The target is an RWP-RK domain-containing protein from the NPAAA clade.

Target sequence: MLSRKTVSEYFYMPISQAARELNVGLTHLKKRCRELGIQRWPHRKLMSLQTLIKNIQEQGEGYENDEKIRAAIEVLEREKRMVEEMPDLQLGDNTRRLRQACFKANYKKRKLMGMHEVHETTISP

Starting nanobody, numbered sequentially along the chain: DVQLQASGGGSVQAGGSLRLSCVASQNILRFPKMGWYRQVPGSQRERVALIGRGTINYAGSVEGRFTISRDNAKNSIYLQMNNLKPEDSAVYYCRAYTFNDYWGQGTQVTVSS

Predicted complex (target, then binder):
């Protein structure tokens, strides 16, 4: 019998692949998800979170020990765990806020480290 | 990129025991599912034991004899194999899955009569 915990361990792959790995028919797995209160299979939602993690890691290349970079990734990894437990969770506002905070931190850090070496002091009257 | 390294195989007499280890190059908490599979020449890999975030599943042929476990501090999973039988002879592979499928190189287990 497919338990909630067992099904959630397959959320990181498309539902058709999950059905093959579980050795059940796709229609059976979809029906079981409905019985478990899962309205939408969350593979794409998890992929969206992983893409954001990758973008943050690429933008923070060379700053992997930065506390804000590590904290942002940790929050996004925790969001993935929340999706495992609540697959119908909406990601919009939390994801946007974390992305914005990460962009602000990276922009400020790059500005401090790189752009302050350029002296443009002339002001035209 | 994840590297999995399986070890602990060897030759034993029927009724003996072996303990397999699989060490990951990354934090294993990122994998919702890890496990052990085995393969004899000419056959498909077959599931032996799986360990998820709160689940453990065994193939019927090994239940009661094999125990899968996880040590997060060592980034490792283990397979304790007791009361080994000749039909347990195979190459044993560890597997980890998230968005990609990762396999170890395998470790040979040979059980003689």
């Amino acid at each position: 019998m497919l338990s909630r915990k067992t099904v959630s361990e397959y959320f990181y792959m498309p539902i058709s692949q999950a059905a093959r790995e579980l050795n059940v028919g796709l229609t059976h797995l979809k029906k079981r998800c409905r019985e478990l209160g899962i309205q939408r299979w969350p593979h794409r939602k998890l992929m969206s979170l992983q893409t954001l993690i990758k973008n943050i890691q690429e933008q923070g290349e060379g700053y992997e020990n930065d506390e804000k970079i590590r904290a942002a990734i940790e929050v996004l990894e925790r969001e993935k765990r929340m999706v495992e437990e609540m697959p119908d969770l909406q990601l919009g506002d939390n994801t946007r806020r974390l992305r914005q905070a990460c962009f602000k931190a990276n922009y400020k850090k790059r500005k401090l480290m790189g752009m302050h070496e350029v002296h443009e002091t002339t002001i035209s009257p | 990129d994840v590297q999995l390294q399986a070890s602990g195989g060897g030759s034993v007499q029927a009724g003996g025991s072996l303990r397999l280890s699989c060490v990951a190059s990354q934090n294993i908490l990122r994998f919702p599912k890890m496990g052990w599979y085995r393969q004899v020449p000419g056959s498909q890999r077959e599931r032996v034991a799986l360990i998820g975030r709160g689940t453990i599943n065994y193939a019927g042929s090994v239940e009661g004899r094999f125990t899968i476990s996880r040590d997060n501090a060592k980034n490792s999973i283990y397979l304790q194999m007791n009361n080994l039988k000749p039909e347990d002879s195979a190459v044993y592979y560890c597997r980890a899955y998230t968005f990609n499928d990762y396999w170890g190189q395998g470790t040979q287990v040979t059980v003689s009569s």

All structures and binding effects described here are computed predictions rather than measurements.

The first variant carries L29S and K33Q in CDR1, where L29 grazes target R81 and K33 forms a salt bridge with target E9 and rests against Y10. The binder is predicted to hold the target more tightly than the starting design does. S29 has no stable contact, Q33 hydrogen-bonds to target Y10, and binder Y97 gains a hydrogen bond to the target's Y12 backbone. These bonds may outweigh the lost salt bridge. This variant becomes the template.

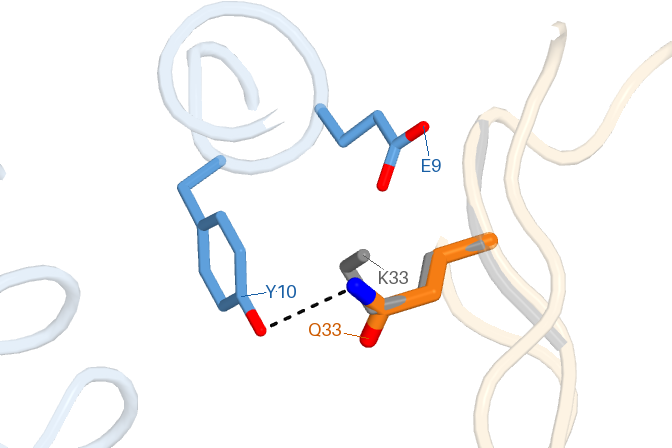
K33Q beside target E9 and Y10, with the old side chain gray, the new one orange and target residues blue. Only one of the repeated predictions is pictured each time, with dashes for its possible hydrogen bonds; the text counts only contacts that most of the models share.

Q33R is combined with G54D and T55N in CDR2. Q33 bonds to target Y10, G54 skims K5 and E9, and T55 packs against both, hydrogen-bonding to E9. Predicted affinity declines sharply from the template. No reliable binding mode emerges, although repulsion between the new aspartate and target E9 is one possible cause.

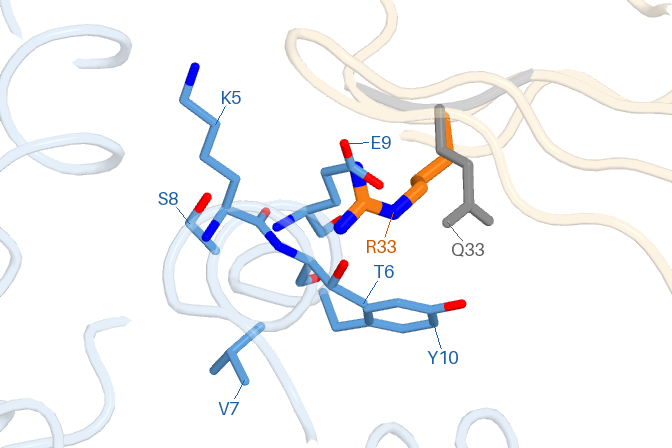
Q33R overlaid on the earlier pose, near target residues K5 through Y10.

L50N, G54K and T98Y replace residues that only brush the target, at Y10, K5/E9 and Y12 respectively. Together they boost predicted binding. N50 remains marginal, but K54 packs on target K5, forms a salt bridge with E85 and bonds to E9 through the backbone. In CDR3, Y98 lies against target Y12 and hydrogen-bonds to Q50 and K80. The longer side chains probably reach unused surface, offsetting the loss of the hydrogen bonds gained earlier. All three mutations enter the template.

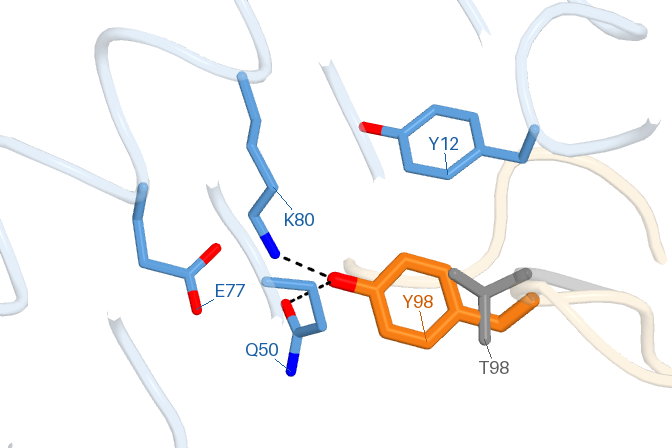
T98Y with target Y12, Q50, E77 and K80.

Another variant introduces R30I, K54S and Y97F. R30 grazes target E77 and R81, K54 engages K5, E9 and E85, and Y97 packs on Y12, M13 and Q17. Incorporating them is expected to leave affinity about unchanged, and the template stays. I30 is peripheral, S54 trades the salt bridge for another hydrogen bond to target E9, and F97 retains Y12 and M13. The ring at 97 appears to matter more than its hydroxyl.

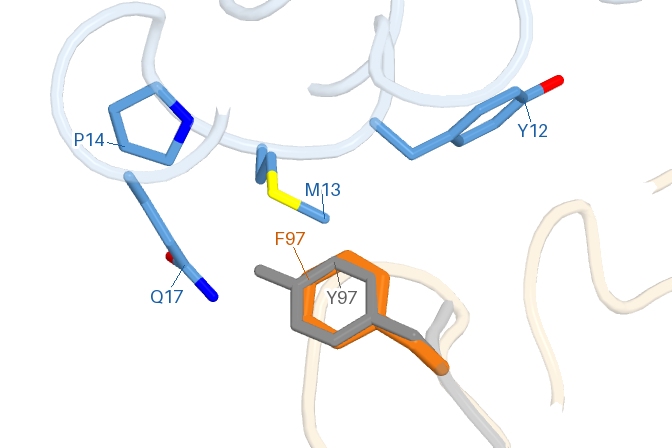
Y97F with target Y12, M13, P14 and Q17.

G52W and Y98V alter a glycine that skims target E9 and the tyrosine that contacts Y12, Q50 and K80. They yield a binder predicted to grip far less firmly than the template. The complex cannot be modelled with confidence. Tryptophan may crowd CDR2, and valine cannot supply tyrosine's side-chain hydrogen bonds.

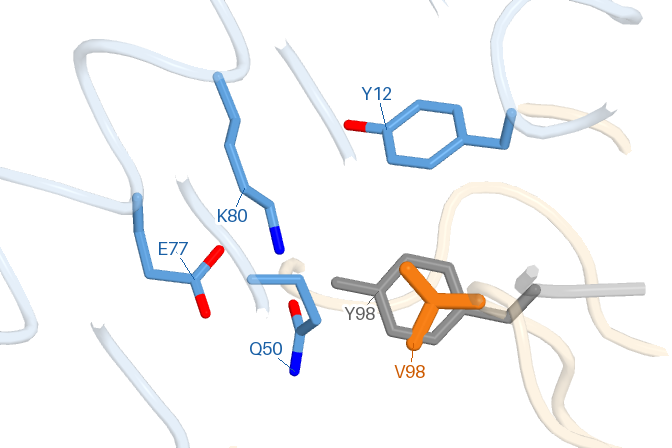
Y98V with target Y12, Q50, E77 and K80.

K54Y, Y98S and D101S affect the lysine paired with target E85, the tyrosine bonded to Q50 and K80, and an aspartate near the like-charged E21. The modelled binder holds on more loosely than the template does. Y54 keeps only the packing on target K5, S98 scarcely reaches Y12, and S101 has no stable partner. The lost polar contacts likely outweigh any relief from repulsion.

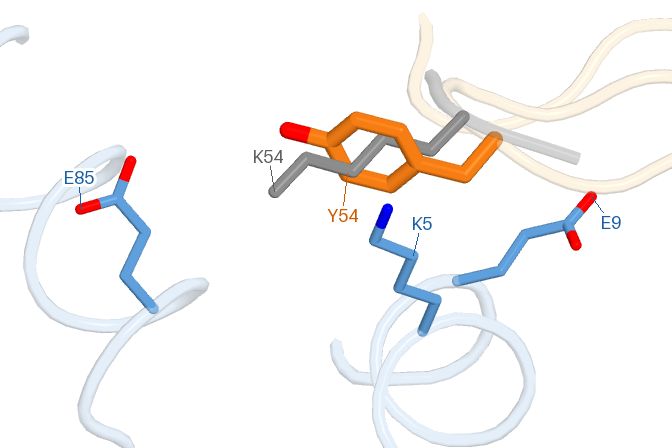
K54Y with target K5, E9 and E85.

R53Y accompanies Y97L and F99I. R53 has a backbone hydrogen bond to target E9, a salt bridge with E84 and contact with R81. Y97 covers target Y12, M13 and Q17, while F99 sits against Y12, L46, M47 and Q50. Computed affinity falls far below the template's, and no dependable pose is found. Aliphatic side chains may be poor substitutes for the rings around target Y12, though the lost arginine could also contribute.

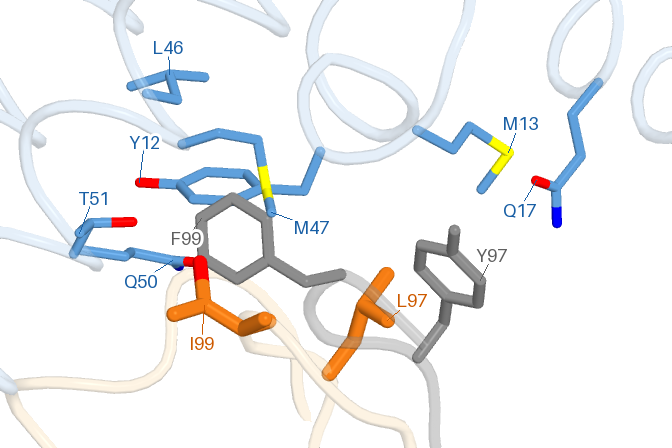
F99I and Y97L with target Y12, M13, Q17, L46, M47 and Q50.

R53W and R95H replace arginines that form salt bridges with target E84 and E21, respectively. In this binder, the pair greatly reduces predicted binding. Its placement is uncertain, but neither tryptophan nor a mostly neutral histidine is likely to reproduce those charge pairings.

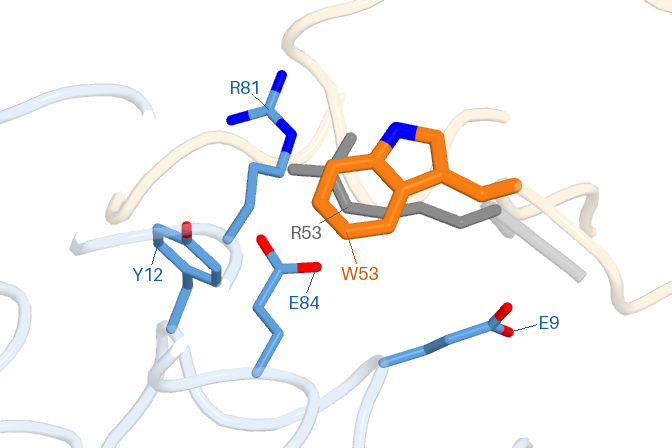
R53W overlaid on the earlier pose, with target E9, Y12, R81 and E84.

R30H, Y97I and Y98S change the arginine bordering target E77 and R81 and both tyrosines that pack on Y12. Incorporating them is expected to lower affinity substantially. H30 grazes target E77, while I97 and S98 make only glancing contact around M13 and Y12. Loss of the aromatic packing is the likeliest explanation.

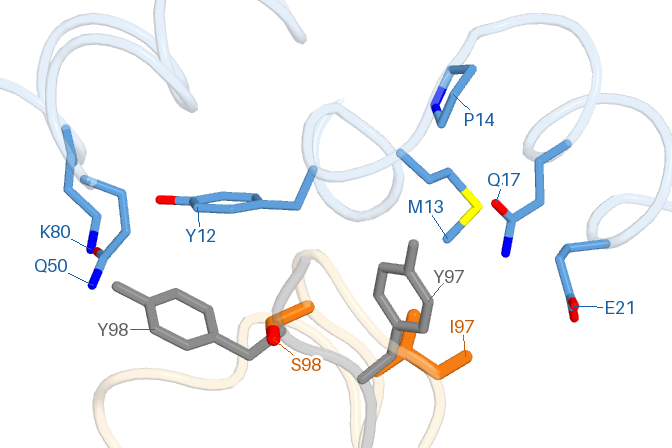
Y97I and Y98S with target Y12, M13, Q17, Q50 and K80.

R30M, Y97N and F99Y alter the same peripheral arginine, the tyrosine over target Y12, M13 and Q17, and the phenylalanine against Y12, L46, M47 and Q50. The predicted grip is much weaker than the template's. The binder shifts, M30 has no lasting contact, N97 keeps only target M13, and Y99 loses L46. Added polarity may suit this largely hydrophobic patch poorly.

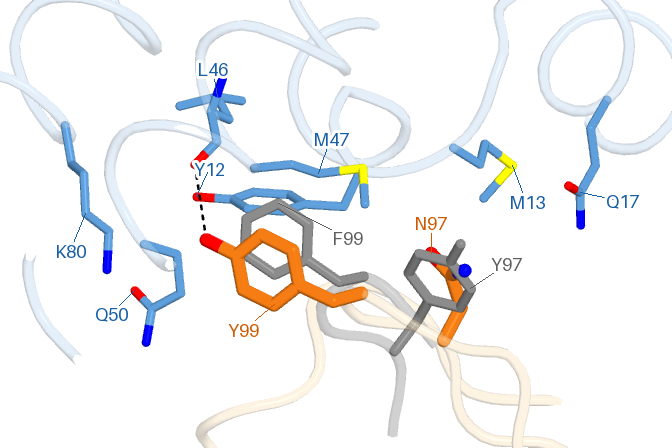
F99Y and Y97N with target Y12, M13, Q17, L46, M47 and Q50.

S29W and F99K replace a serine that now has a backbone hydrogen bond to target R81 and the phenylalanine beside L46 and M47. The binder is predicted to hold on far more loosely than the template does. No trustworthy pose results. Placing a charge against those hydrophobic target residues is plausibly costly, as may be the added bulk at 29.

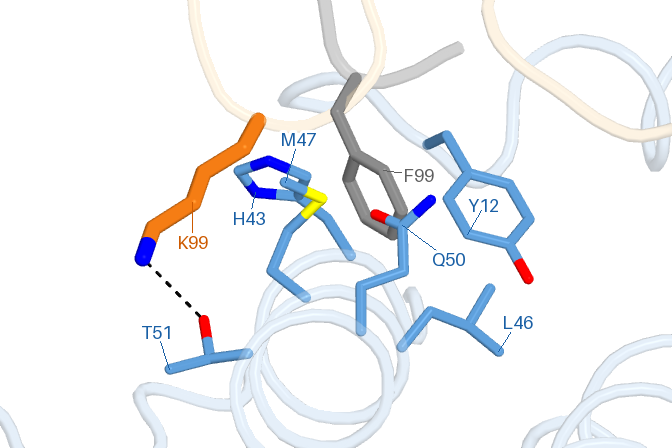
F99K with target Y12, H43, L46, M47, Q50 and T51.

T55S is combined with N100V and D101S. T55 packs on target K5 and E9 and hydrogen-bonds to E9, N100 has no stable contact, and D101 lies near the like-charged E21. Predicted affinity improves over the template. S55 preserves the E9 bonds and packs on target T6, while V100 and S101 have no steady partners. Binder R47 now packs on target E21, N50 hydrogen-bonds to it, and N57 meets L22, although R53 loses packing on R81 and E84. Removing the negative charge may let the binder settle against E21, but no variant isolates this effect. All three mutations are carried forward.

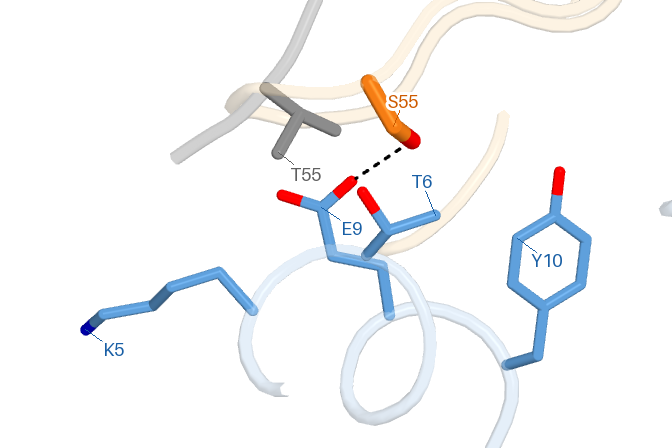
T55S with target K5, T6, E9 and Y10.

P32L, S55D and F99L modify the proline against target Y12, the serine bonded to E9, and the phenylalanine in the Y12/L46/M47 patch. They strongly reduce predicted binding, leaving no credible pose. Aspartate probably repels target E9, and the leucines may fit less well around Y12.

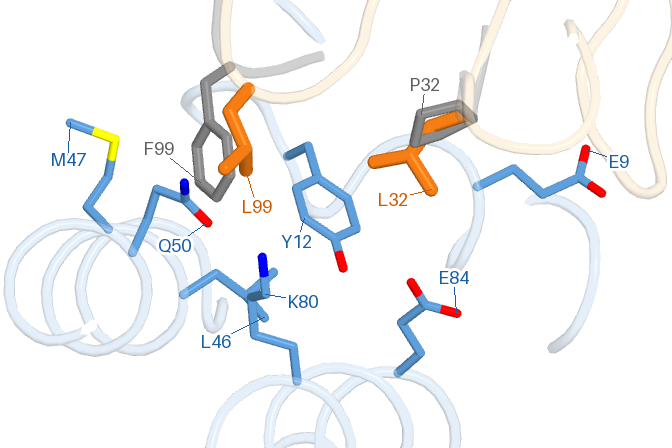
F99L and P32L overlaid on the earlier pose, with target E9, Y12, L46, M47 and Q50.

Q33R, N57G and R95A replace residues contacting target Y10, L22 and E21, respectively. Incorporating them is expected to cut affinity sharply. R33 packs on target E9 and Y10 and forms a salt bridge with E21, but G57 and A95 lose their partners, and binder R47 and N50 release E21. The relocated salt bridge apparently cannot compensate.

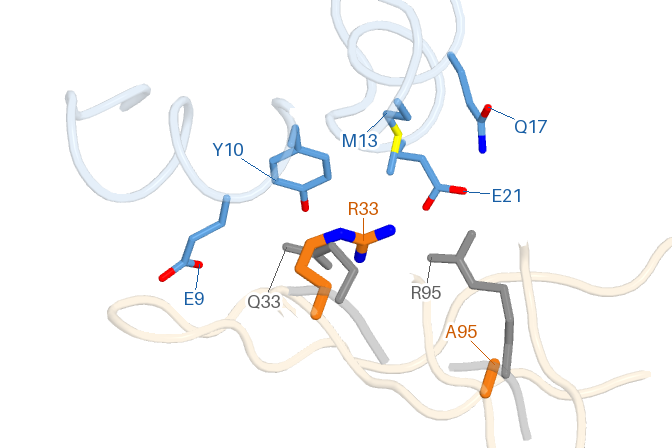
Q33R and R95A with target E9, Y10, M13, Q17 and E21.

S55W and Y98W enlarge the serine at target T6 and E9 and the tyrosine at Y12 and K80. The resulting binder is predicted to grip much less firmly than the template. W55 touches target E9 without hydrogen bonding, W98 merely brushes Q50, and the contacts of binder R47, N50 and N57 disappear. The bulky indoles may prevent close seating.

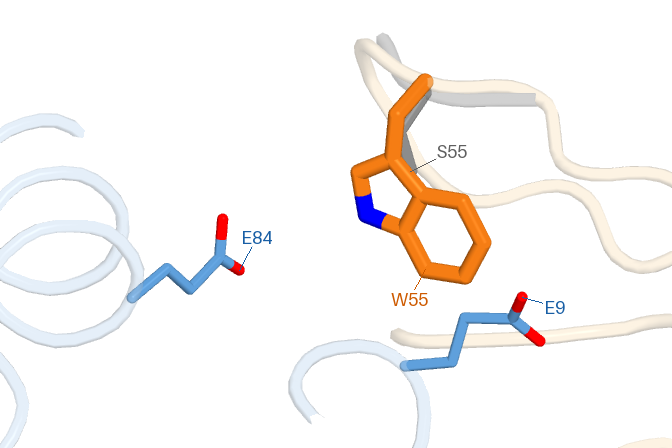
S55W with target E9 and E84, the old binder overlaid on the new pose.

N50L, R53S and N57I change a hydrogen-bond partner of target E21, a residue with a backbone bond to E9, and the asparagine against L22. Computed affinity declines steeply from the template. S53 keeps the backbone bond, but L50 and I57 only skim the target around T6 and Y10, and binder R47 loses E21. Disengagement from target E21 and L22 probably explains much of the drop.

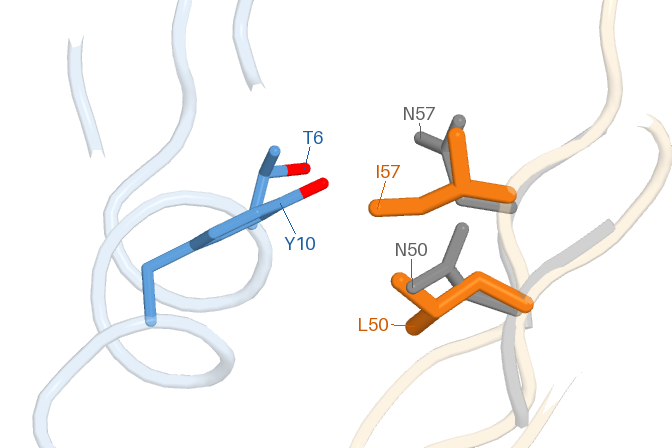
N57I and N50L with target T6 and Y10, the old binder overlaid on the new pose.

The best design carries L29S, K33Q, L50N, G54K, T55S, T98Y, N100V and D101S. It is predicted to bind far better than the starting nanobody, with a confidently modelled interface.

Final sequence: DVQLQASGGGSVQAGGSLRLSCVASQNISRFPQMGWYRQVPGSQRERVANIGRKSINYAGSVEGRFTISRDNAKNSIYLQMNNLKPEDSAVYYCRAYYFVSYWGQGTQVTVSS

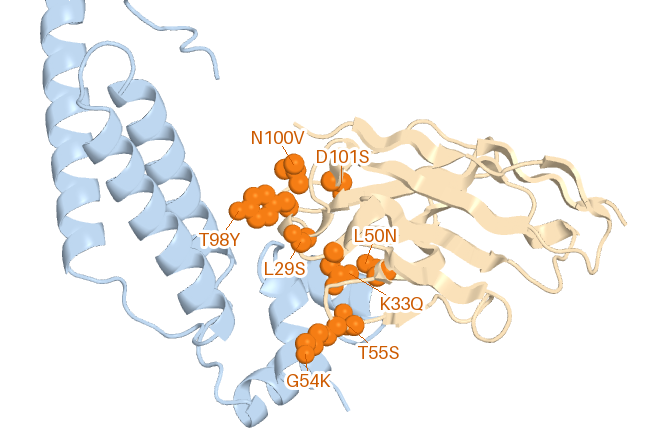
The final complex, with the target pale blue, the binder pale orange and side chains that differ from the start as orange spheres.

The predictions favor an aromatic CDR3 around target Y12, supported by binder P32. Binder position 97 suits tyrosine or phenylalanine over target M13, 98 suits a tyrosine that reaches K80, and 99 suits phenylalanine against L46, M47 and Q50. Target E9 favors backbone hydrogen bonds from binder positions 53 to 55, with lysine or serine at 54 and a small hydroxyl side chain at 55. Binder Q33 rests on target Y10, while R95, N50 and R47 engage E21 and N57 meets L22.

Because mutations always come in groups, these preferences are inferences. The predictions argue against acidic residues near target E9 or E21, tryptophan in CDR2 or at binder position 98, loss of binder R95, and replacement of the CDR3 rings with aliphatic, small polar or charged side chains.